Engineer: This site mixes aromatic rings and leucines with acidic side chains, so a binder has to cover greasy surface without stranding polar groups. The target is an SMI1/KNR4 family protein from Kordia, possibly a single domain of it, and the binder is a 71-residue minibinder.

Target sequence: MKEQKLNSPLVQKLISKGFYQYSDILEDFNLEKFIESISDLFAPFFSKEYIKENLSIPDEYIQFLKSIGGSLHNGWDYFHGERLVISDTRHWLDLYGEDFKEMETTENVLRLHISIASQGDKQVILLNCDKSSKGVHTYYWFEDAHPWDGYSEGNSDWNSLEAFLIDDYKI

Starting binder: RSKRFYMNLFHLGMYMEVFAEYLKKQGASNEEIKEGLENFKDQFIEAYGVKEDEIPDFEKVAQEVIDEALA

Co-folded model of the target and the binder:
């Protein structure tokens, strides 16, 4: 029985904009297990104490994530379900993580970010989950350019998921 | 090859894996799964404007996902 495939208002608005949902809604979403999985991705880069103290995922995003299932996409742009967030964040860290590890300073804003979406051949969308950051719970465009230049506040960032979706998808 | 190339290549693979799981849960036959994944790959290549010299890399990843899904 497929009880709650499309109960998020934001997901339903995206479907109205032409997005398709593949896969069933996750039967047993477990927030504690999800946070543990995300924490494990950051263990090569930060101490356990840092991750435990600072990792924070906003409730608005969790409710959206629970409603996606596998993925929500329009053939070009993809919003990641739980497993894809973990997989893509790991891969993003594999590609860029050593750059940030070697440049770790008080001004490094690319801490504890997770990859929540891809926008075609252009960029990925990162969510800042770091409580120590001024930009905690901000959504950013990340391009394959100088990453810390792309994280200057006020250029390509949104303070909520709804704001991002209104701006980029006119929901 | 740029980091963006590797991100797109990885995206193809992981999106196909999710689609394969969806098809299996819907009761698709192996033939239907193979055709669905091949069509997904073709549409992805077109939509992402994959360059001609990049296509073999994308087809290799796609074939690996197809082989795993049908194993």
């Amino acid at each position: 029985m497929k009880e709650q495939k499309l109960n998020s208002p934001l997901v339903q608005k995206l479907i109205s904009k032409g997005f398709y949902q593949y896969s069933d809604i996750l039967e047993d979403f477990n927030l504690e297990k999800f946070i543990e999985s995300i924490s494990d991705l950051f263990a090569p880069f930060f101490s356990k104490e840092y991750i435990k103290e600072n990792l924070s995922i906003p409730d608005e995003y969790i409710q959206f994530l629970k409603s996606i299932g596998g993925s929500l996409h329009n053939g070009w742009d993809y919003f990641h379900g739980e497993r894809l967030v973990i997989s893509d964040t790991r891969h993003w860290l594999d590609l860029y993580g050593e750059d940030f590890k070697e440049m770790e300073t008080t001004e490094n804003v690319l801490r504890l970010h997770i990859s929540i979406a891809s926008q075609g051949d252009k960029q990925v969308i990162l969510l800042n989950c770091d409580k120590s950051s001024k930009g905690v719970h901000t959504y950013y465009w990340f391009e394959d350019a100088h990453p810390w230049d792309g994280y200057s506040e006020g250029n390509s960032d949104w303070n909520s998921l709804e704001a991002f979706l209104i701006d980029d998808y006119k929901i | 090859r740029s980091k963006r190339f590797y991100m797109n290549l990885f995206h193809l693979g992981m999106y196909m894996e999710v689609f394969a799981e969806y098809l299996k849960k819907q009761g698709a036959s192996n033939e239907e799964i193979k055709e669905g994944l091949e069509n997904f790959k073709d549409q992805f290549i077109e939509a992402y404007g994959v360059k001609e010299d990049e296509i073999p890399d994308f087809e290799k990843v796609a074939q690996e996902v197809i082989d795993e899904a049908l194993a």

How do they meet?

Analyst: Every structure and outcome here, however plausible, is computed rather than measured. The binder's first helix lies along the target's helical stretch from Arg83 to Asp99 and over strand residues including Tyr78 and His80. Binder Tyr48 reaches the target loops holding Trp76 and Gly120. Each round is compared with the reference, the best design so far.

Engineer: Consider Q26K+Y48F. Does it raise, lower or preserve binding?

Analyst: It lowers predicted binding sharply, so neither change is kept. Binder position 26 has no lasting target contact either way. Binder Tyr48, in a loop, hydrogen-bonds to the backbone of target Trp76. Phe stays against target Gly120 and Asp121 but loses Trp76, and binder Met14 and Tyr15 no longer lean on target His80. The missing hydroxyl is the likelier cause, though it isn't isolated.

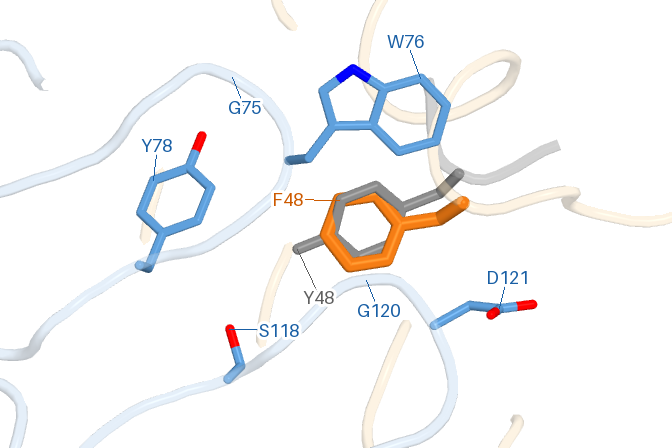
Y48F near target Trp76, Gly120 and Asp121, with the old side chain gray, the new one orange and target residues blue. Dashes in these pictures mark polar contacts in a single prediction; a bond that most other predictions lack is treated as absent in the text.

Engineer: Would Y15F+G36A be a step backward?

Analyst: Yes, predicted binding worsens greatly, and the reference stands. Binder Tyr15, on the first helix, nestles among target Tyr78, His80 and Leu84 and hydrogen-bonds to His80 and Ser118. Phe has no hydroxyl for such bonds. Position 36, on the binder's second helix, starts with no stable contact. The variant has no reliable placement, so blame can't be divided.

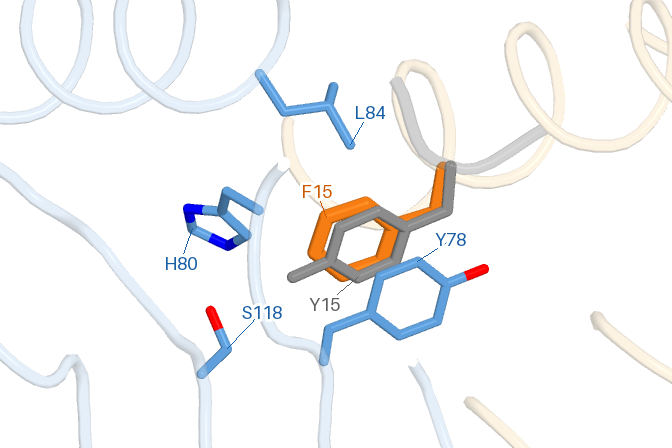
Y15F among target Tyr78, His80, Leu84 and Ser118.

Engineer: Is binding worse or better with Y22H+A47H?

Analyst: Better, as predicted, and this becomes the reference. The binder's new His22 keeps the old contact with target Tyr22 and adds a hydrogen bond to the backbone of target Ser23. On the second helix, binder Ala47 only grazes target Gly75 and Trp76, whereas His rests against Trp76. A ring that can both stack and hydrogen-bond plausibly suits these spots, but either change could account for the gain.

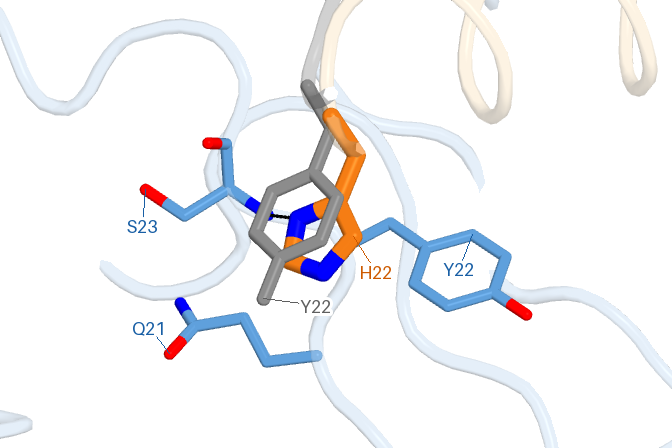
Y22H beside target Gln21, Tyr22 and Ser23.

Engineer: K3W+F19L: good idea or bad idea for binding?

Analyst: Bad idea; modelled binding drops steeply, and both are discarded. Binder Lys3, near the start of the first helix, forms a salt bridge with target Asp99 and a hydrogen bond to the backbone of Leu95. Trp touches target Tyr96 and Glu143 but makes neither polar link. Binder Phe19 lies against target Tyr22, which the smaller Leu hardly reaches. Both losses may matter.

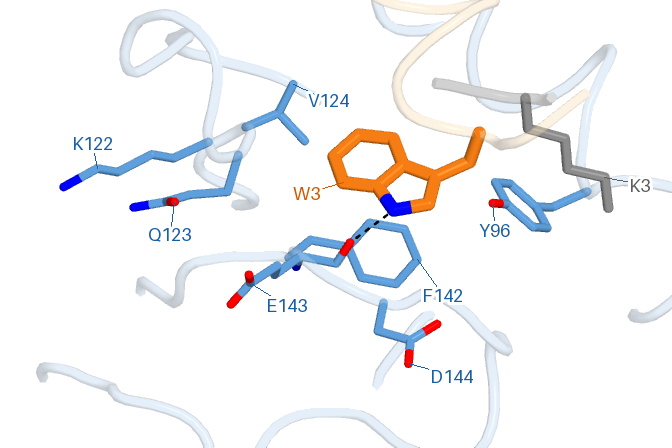
K3W near target Tyr96, Glu143 and Asp144.

Engineer: Consider H11T+V18A. Does binding rise, fall or hold?

Analyst: It is predicted to fall a long way, so the reference stays. Binder His11 hydrogen-bonds to target Asp88, and binder Val18, two turns along, sits against target Gly70 and Leu84. Both replacements are shorter and may not reach, but the modelled complex is too uncertain to show that.

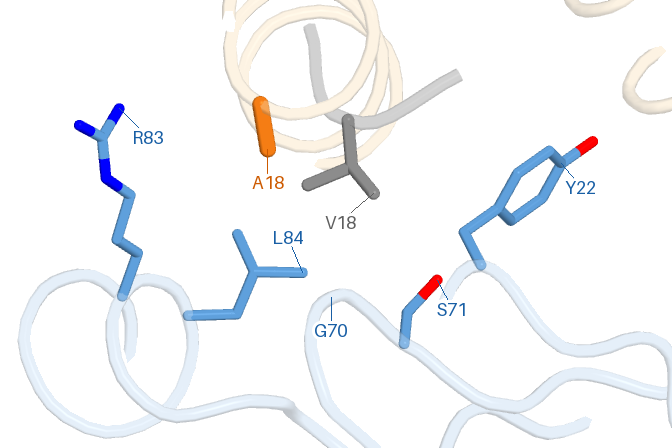
V18A near target Tyr22, Gly70 and Leu84.

Engineer: Would K3M+Y15M set the binder back?

Analyst: Yes, far back in the predictions, and it is dropped. Met at binder position 3 has no charge to pair with target Asp99. At 15 it offers neither a ring for target Tyr78 nor a hydroxyl for His80 and Ser118. That is chemical inference, since no dependable binding arrangement emerges.

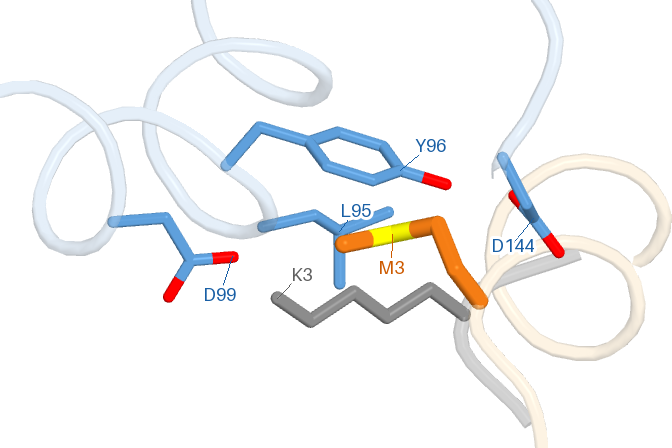
K3M near target Leu95, Tyr96 and Asp99, with the variant laid onto the earlier design's pose.

Engineer: Is binding worse or better with Y15I+H22N?

Analyst: Much worse, by prediction, so nothing carries forward. Ile at binder position 15 is branched and nonpolar, unable to reproduce Tyr's hydrogen bonds. Asn at binder position 22 can hydrogen-bond but lacks a ring to lay against target Tyr22. The variant's position on the target is unresolved, leaving either change suspect.

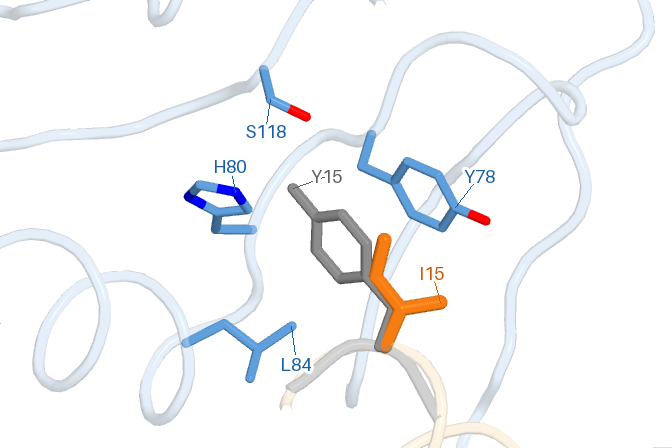
Y15I near target Tyr78, His80, Leu84 and Ser118, with the variant superimposed on the earlier design's pose.

Engineer: F10Y alone: good idea or bad?

Analyst: Bad idea; computed binding drops, and Phe stays. Binder Phe10 rests on Ser87 and His91 of the target helix. Tyr keeps both and hydrogen-bonds to Ser87's side chain and backbone, while binder Arg4 gains a salt bridge with target Asp121. These contacts don't explain the loss. Perhaps the hydroxyl gives up more in lost water than it earns.

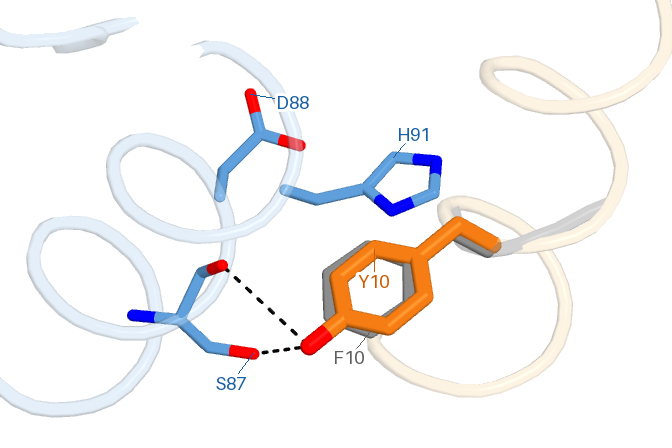
F10Y beside target Ser87, Asp88 and His91.

Engineer: Consider Y6D. Does it raise, lower or preserve binding?

Analyst: It raises predicted binding, giving a new reference. Tyr6, early in the binder's first helix, contacts just Leu95 on the target. Asp keeps that contact and adds a hydrogen bond to target His91. A carboxylate is a natural partner for histidine, which may contribute to the gain.

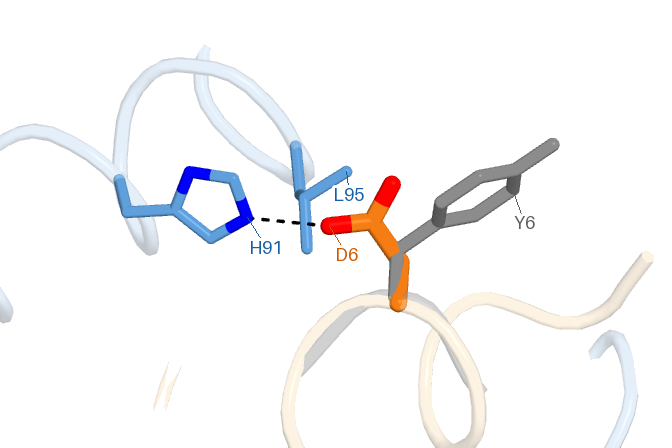
Y6D beside target His91 and Leu95.

Engineer: Would D6I be a step backward?

Analyst: Yes, modelled binding worsens, so Asp remains. Ile still touches target Leu95 but cannot hydrogen-bond to His91, and neighboring binder Met7 loses contact with target Trp92. Its branched shape may disturb the local fit; a greasy side chain beside Leu95 is apparently not enough.

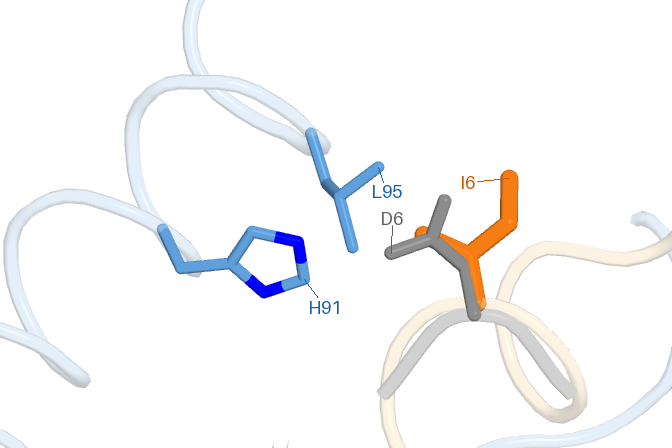
D6I beside target His91 and Leu95.

Engineer: Is binding worse or better with S2D+F10Y?

Analyst: Worse in the prediction, and the reference is unchanged. Binder position 2, just before the helix, holds no persistent contact as Ser or Asp. Binder Tyr10 again hydrogen-bonds to target Ser87 and rests on His91, but loses the close fit against Ser87. Since F10Y also loses alone, it is the likelier cause.

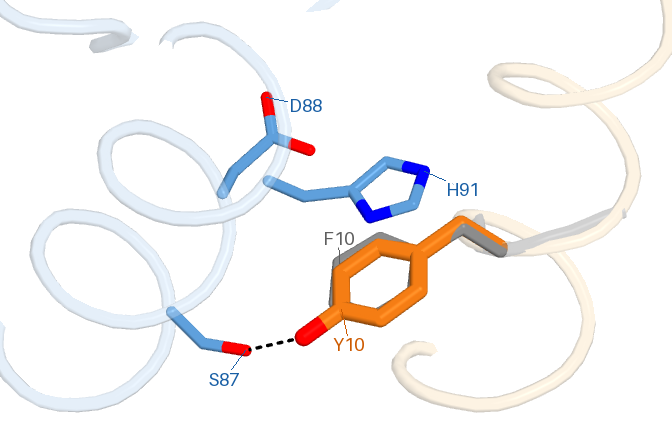
F10Y, made alongside S2D, near target Ser87, Asp88 and His91.

Engineer: Y15F+Y48F: good idea or bad?

Analyst: Bad idea; expected affinity plunges, and both tyrosines stay. The rings still find partners: binder Phe15 meets target Tyr78 and His80, and binder Phe48 meets target Trp76, Gly120 and Asp121. But the hydrogen bonds to target His80, Ser118 and the Trp76 backbone vanish, as do position 15's contact with Leu84 and binder Met14's with His80. Only hydroxyls are removed, so together they appear important, though their shares are unknown.

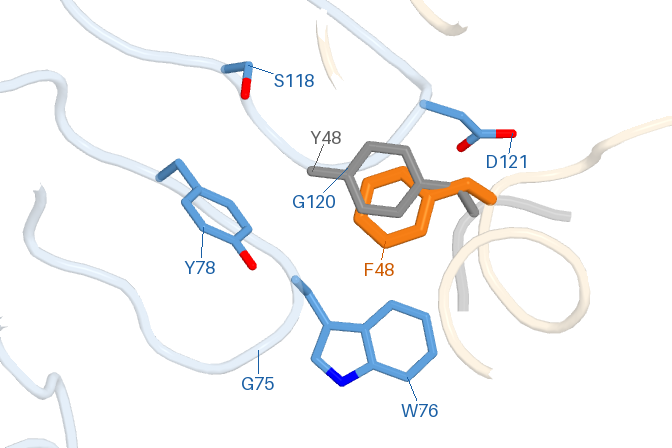
Y48F near target Trp76, Ser118, Gly120 and Asp121.

Engineer: Consider F10V+E21Y. Does binding rise, fall or hold?

Analyst: It falls heavily in the model, and neither is retained. Val at binder position 10 offers much less surface to target Ser87 and His91. Tyr at binder position 21, late in the first helix, cannot replace Glu's salt bridge with target Arg83. With no trustworthy structure of the complex, both remain possible explanations.

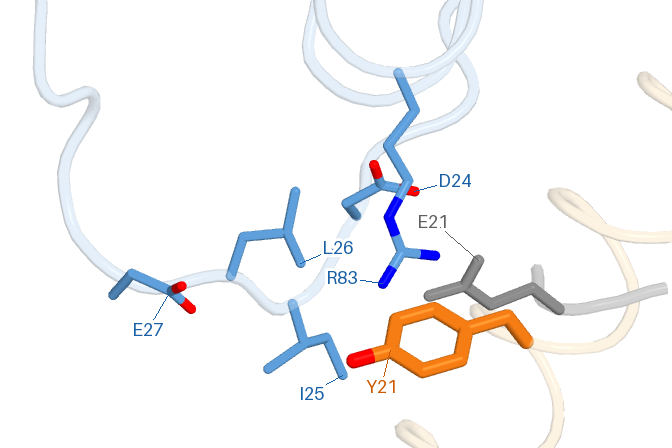
E21Y near target Asp24, Glu27 and Arg83.

Engineer: Would N8L be a step backward?

Analyst: Yes, predicted binding weakens, and Asn is kept. Either residue at binder position 8 touches target Asp121, though Leu is a poor chemical match for a carboxylate. The visible losses lie elsewhere: binder Lys3's hydrogen bond to target Leu95, binder Asp6's to target His91, and binder Met7's contact with target Trp92. That suggests this end of the helix shifts.

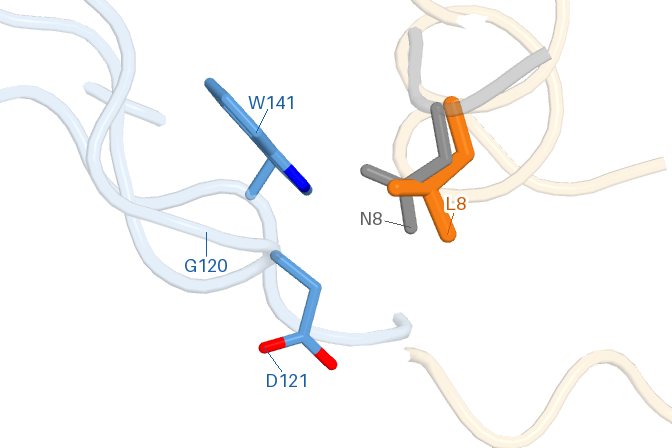
N8L near target Gly120, Asp121 and Trp141.

Engineer: Is binding worse or better with M14Y+V18H?

Analyst: Far worse, as computed, so the reference holds. Binder Met14 fits against target His80, Leu84 and Asp88, and binder Val18 against target Tyr22, Gly70 and Leu84. Rigid, polar rings on successive helical turns may crowd Leu84, but the variant can't be placed with enough certainty to tell.

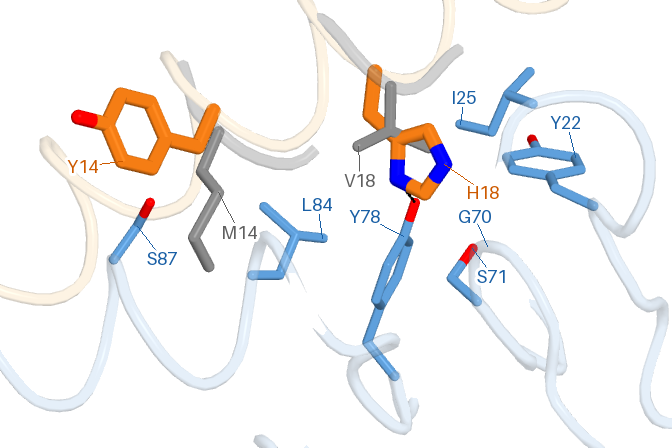
M14Y and V18H near target Tyr22, Gly70, Tyr78 and Leu84.

Engineer: H11R+K25A: good idea or bad?

Analyst: Good idea; predicted affinity rises, and the pair enters the reference. Binder His11 hydrogen-bonds to target Asp88 and touches Trp141. Arg instead forms a salt bridge with Asp88 and reaches target Ser118, to which binder Tyr48 now hydrogen-bonds. Ala25 gives up binder Lys25's contact with target Asp24, and binder Met14 and Val18 shed some contacts. The new charge pair plausibly outweighs these losses, although H11R isn't tested alone.

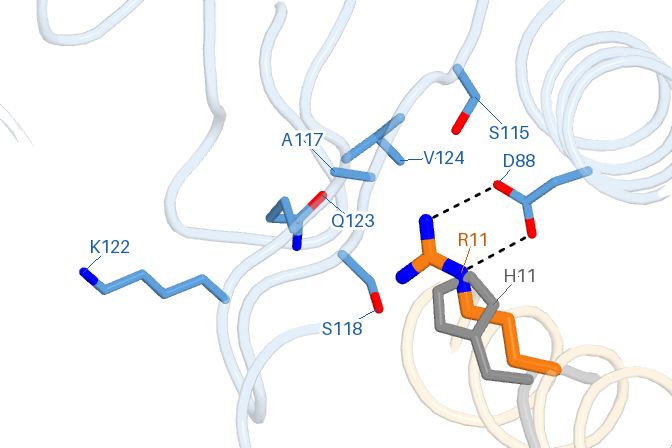
H11R near target Asp88, Ser118 and Val124.

Engineer: Consider D6F. Does it raise, lower or preserve binding?

Analyst: It roughly preserves predicted binding, so Asp stays. Phe at binder position 6 keeps contact with target Leu95 and loses the hydrogen bond to His91, so that bond seems dispensable here. The contacts don't explain why Phe matches Asp while Tyr and Ile, in earlier backgrounds, fall short of it.

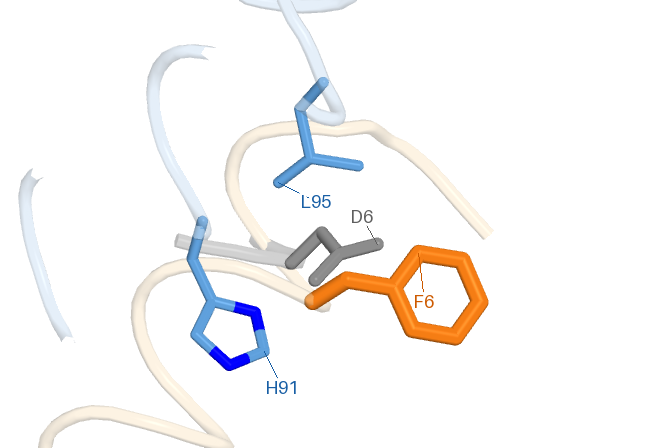
D6F beside target His91 and Leu95.

Engineer: Which design comes out best overall?

Analyst: The one carrying Y6D+H11R+Y22H+K25A+A47H. It is predicted to bind far better than the start, with a confidently modelled interface.

Final binder: RSKRFDMNLFRLGMYMEVFAEHLKAQGASNEEIKEGLENFKDQFIEHYGVKEDEIPDFEKVAQEVIDEALA

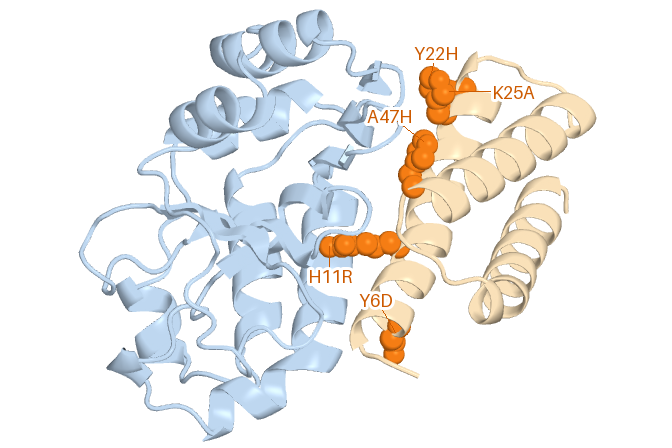
The whole final complex, with the target pale blue, the binder pale orange and side chains that differ from the start as orange spheres.

Engineer: What does this target want from a binder?

Analyst: The predictions favor a helix with a nonpolar middle and well-placed polar partners. Binder Met7, Phe10, Met14 and Val18 cover the target helix from Leu84 to Leu95, while binder Phe19 meets target Tyr22 and binder Phe40 meets target His73 and Tyr78.

They favor tyrosines at binder positions 15 and 48, for hydrogen bonds to target His80, Ser118 and the Trp76 backbone. Charges are complementary: binder Lys3 with target Asp99, binder Arg11 with target Asp88, and binder Glu21 with target Arg83. Histidines suit binder positions 22 and 47; in the final model, the former engages target Tyr20 and Tyr22, and the latter target Gly75 and Trp76. Binder position 6 accepts Asp or Phe.

In the binder, the predictions argue against Ile6, Leu8 and Tyr10, each unfavorable alone. On evidence from paired changes only, they also discourage removing the hydroxyls at 15 and 48, neutralizing 3 or 21, shrinking 10, 11, 18 or 19, and putting rings at 14 and 18. An extra hydrogen bond does not by itself promise better predicted binding.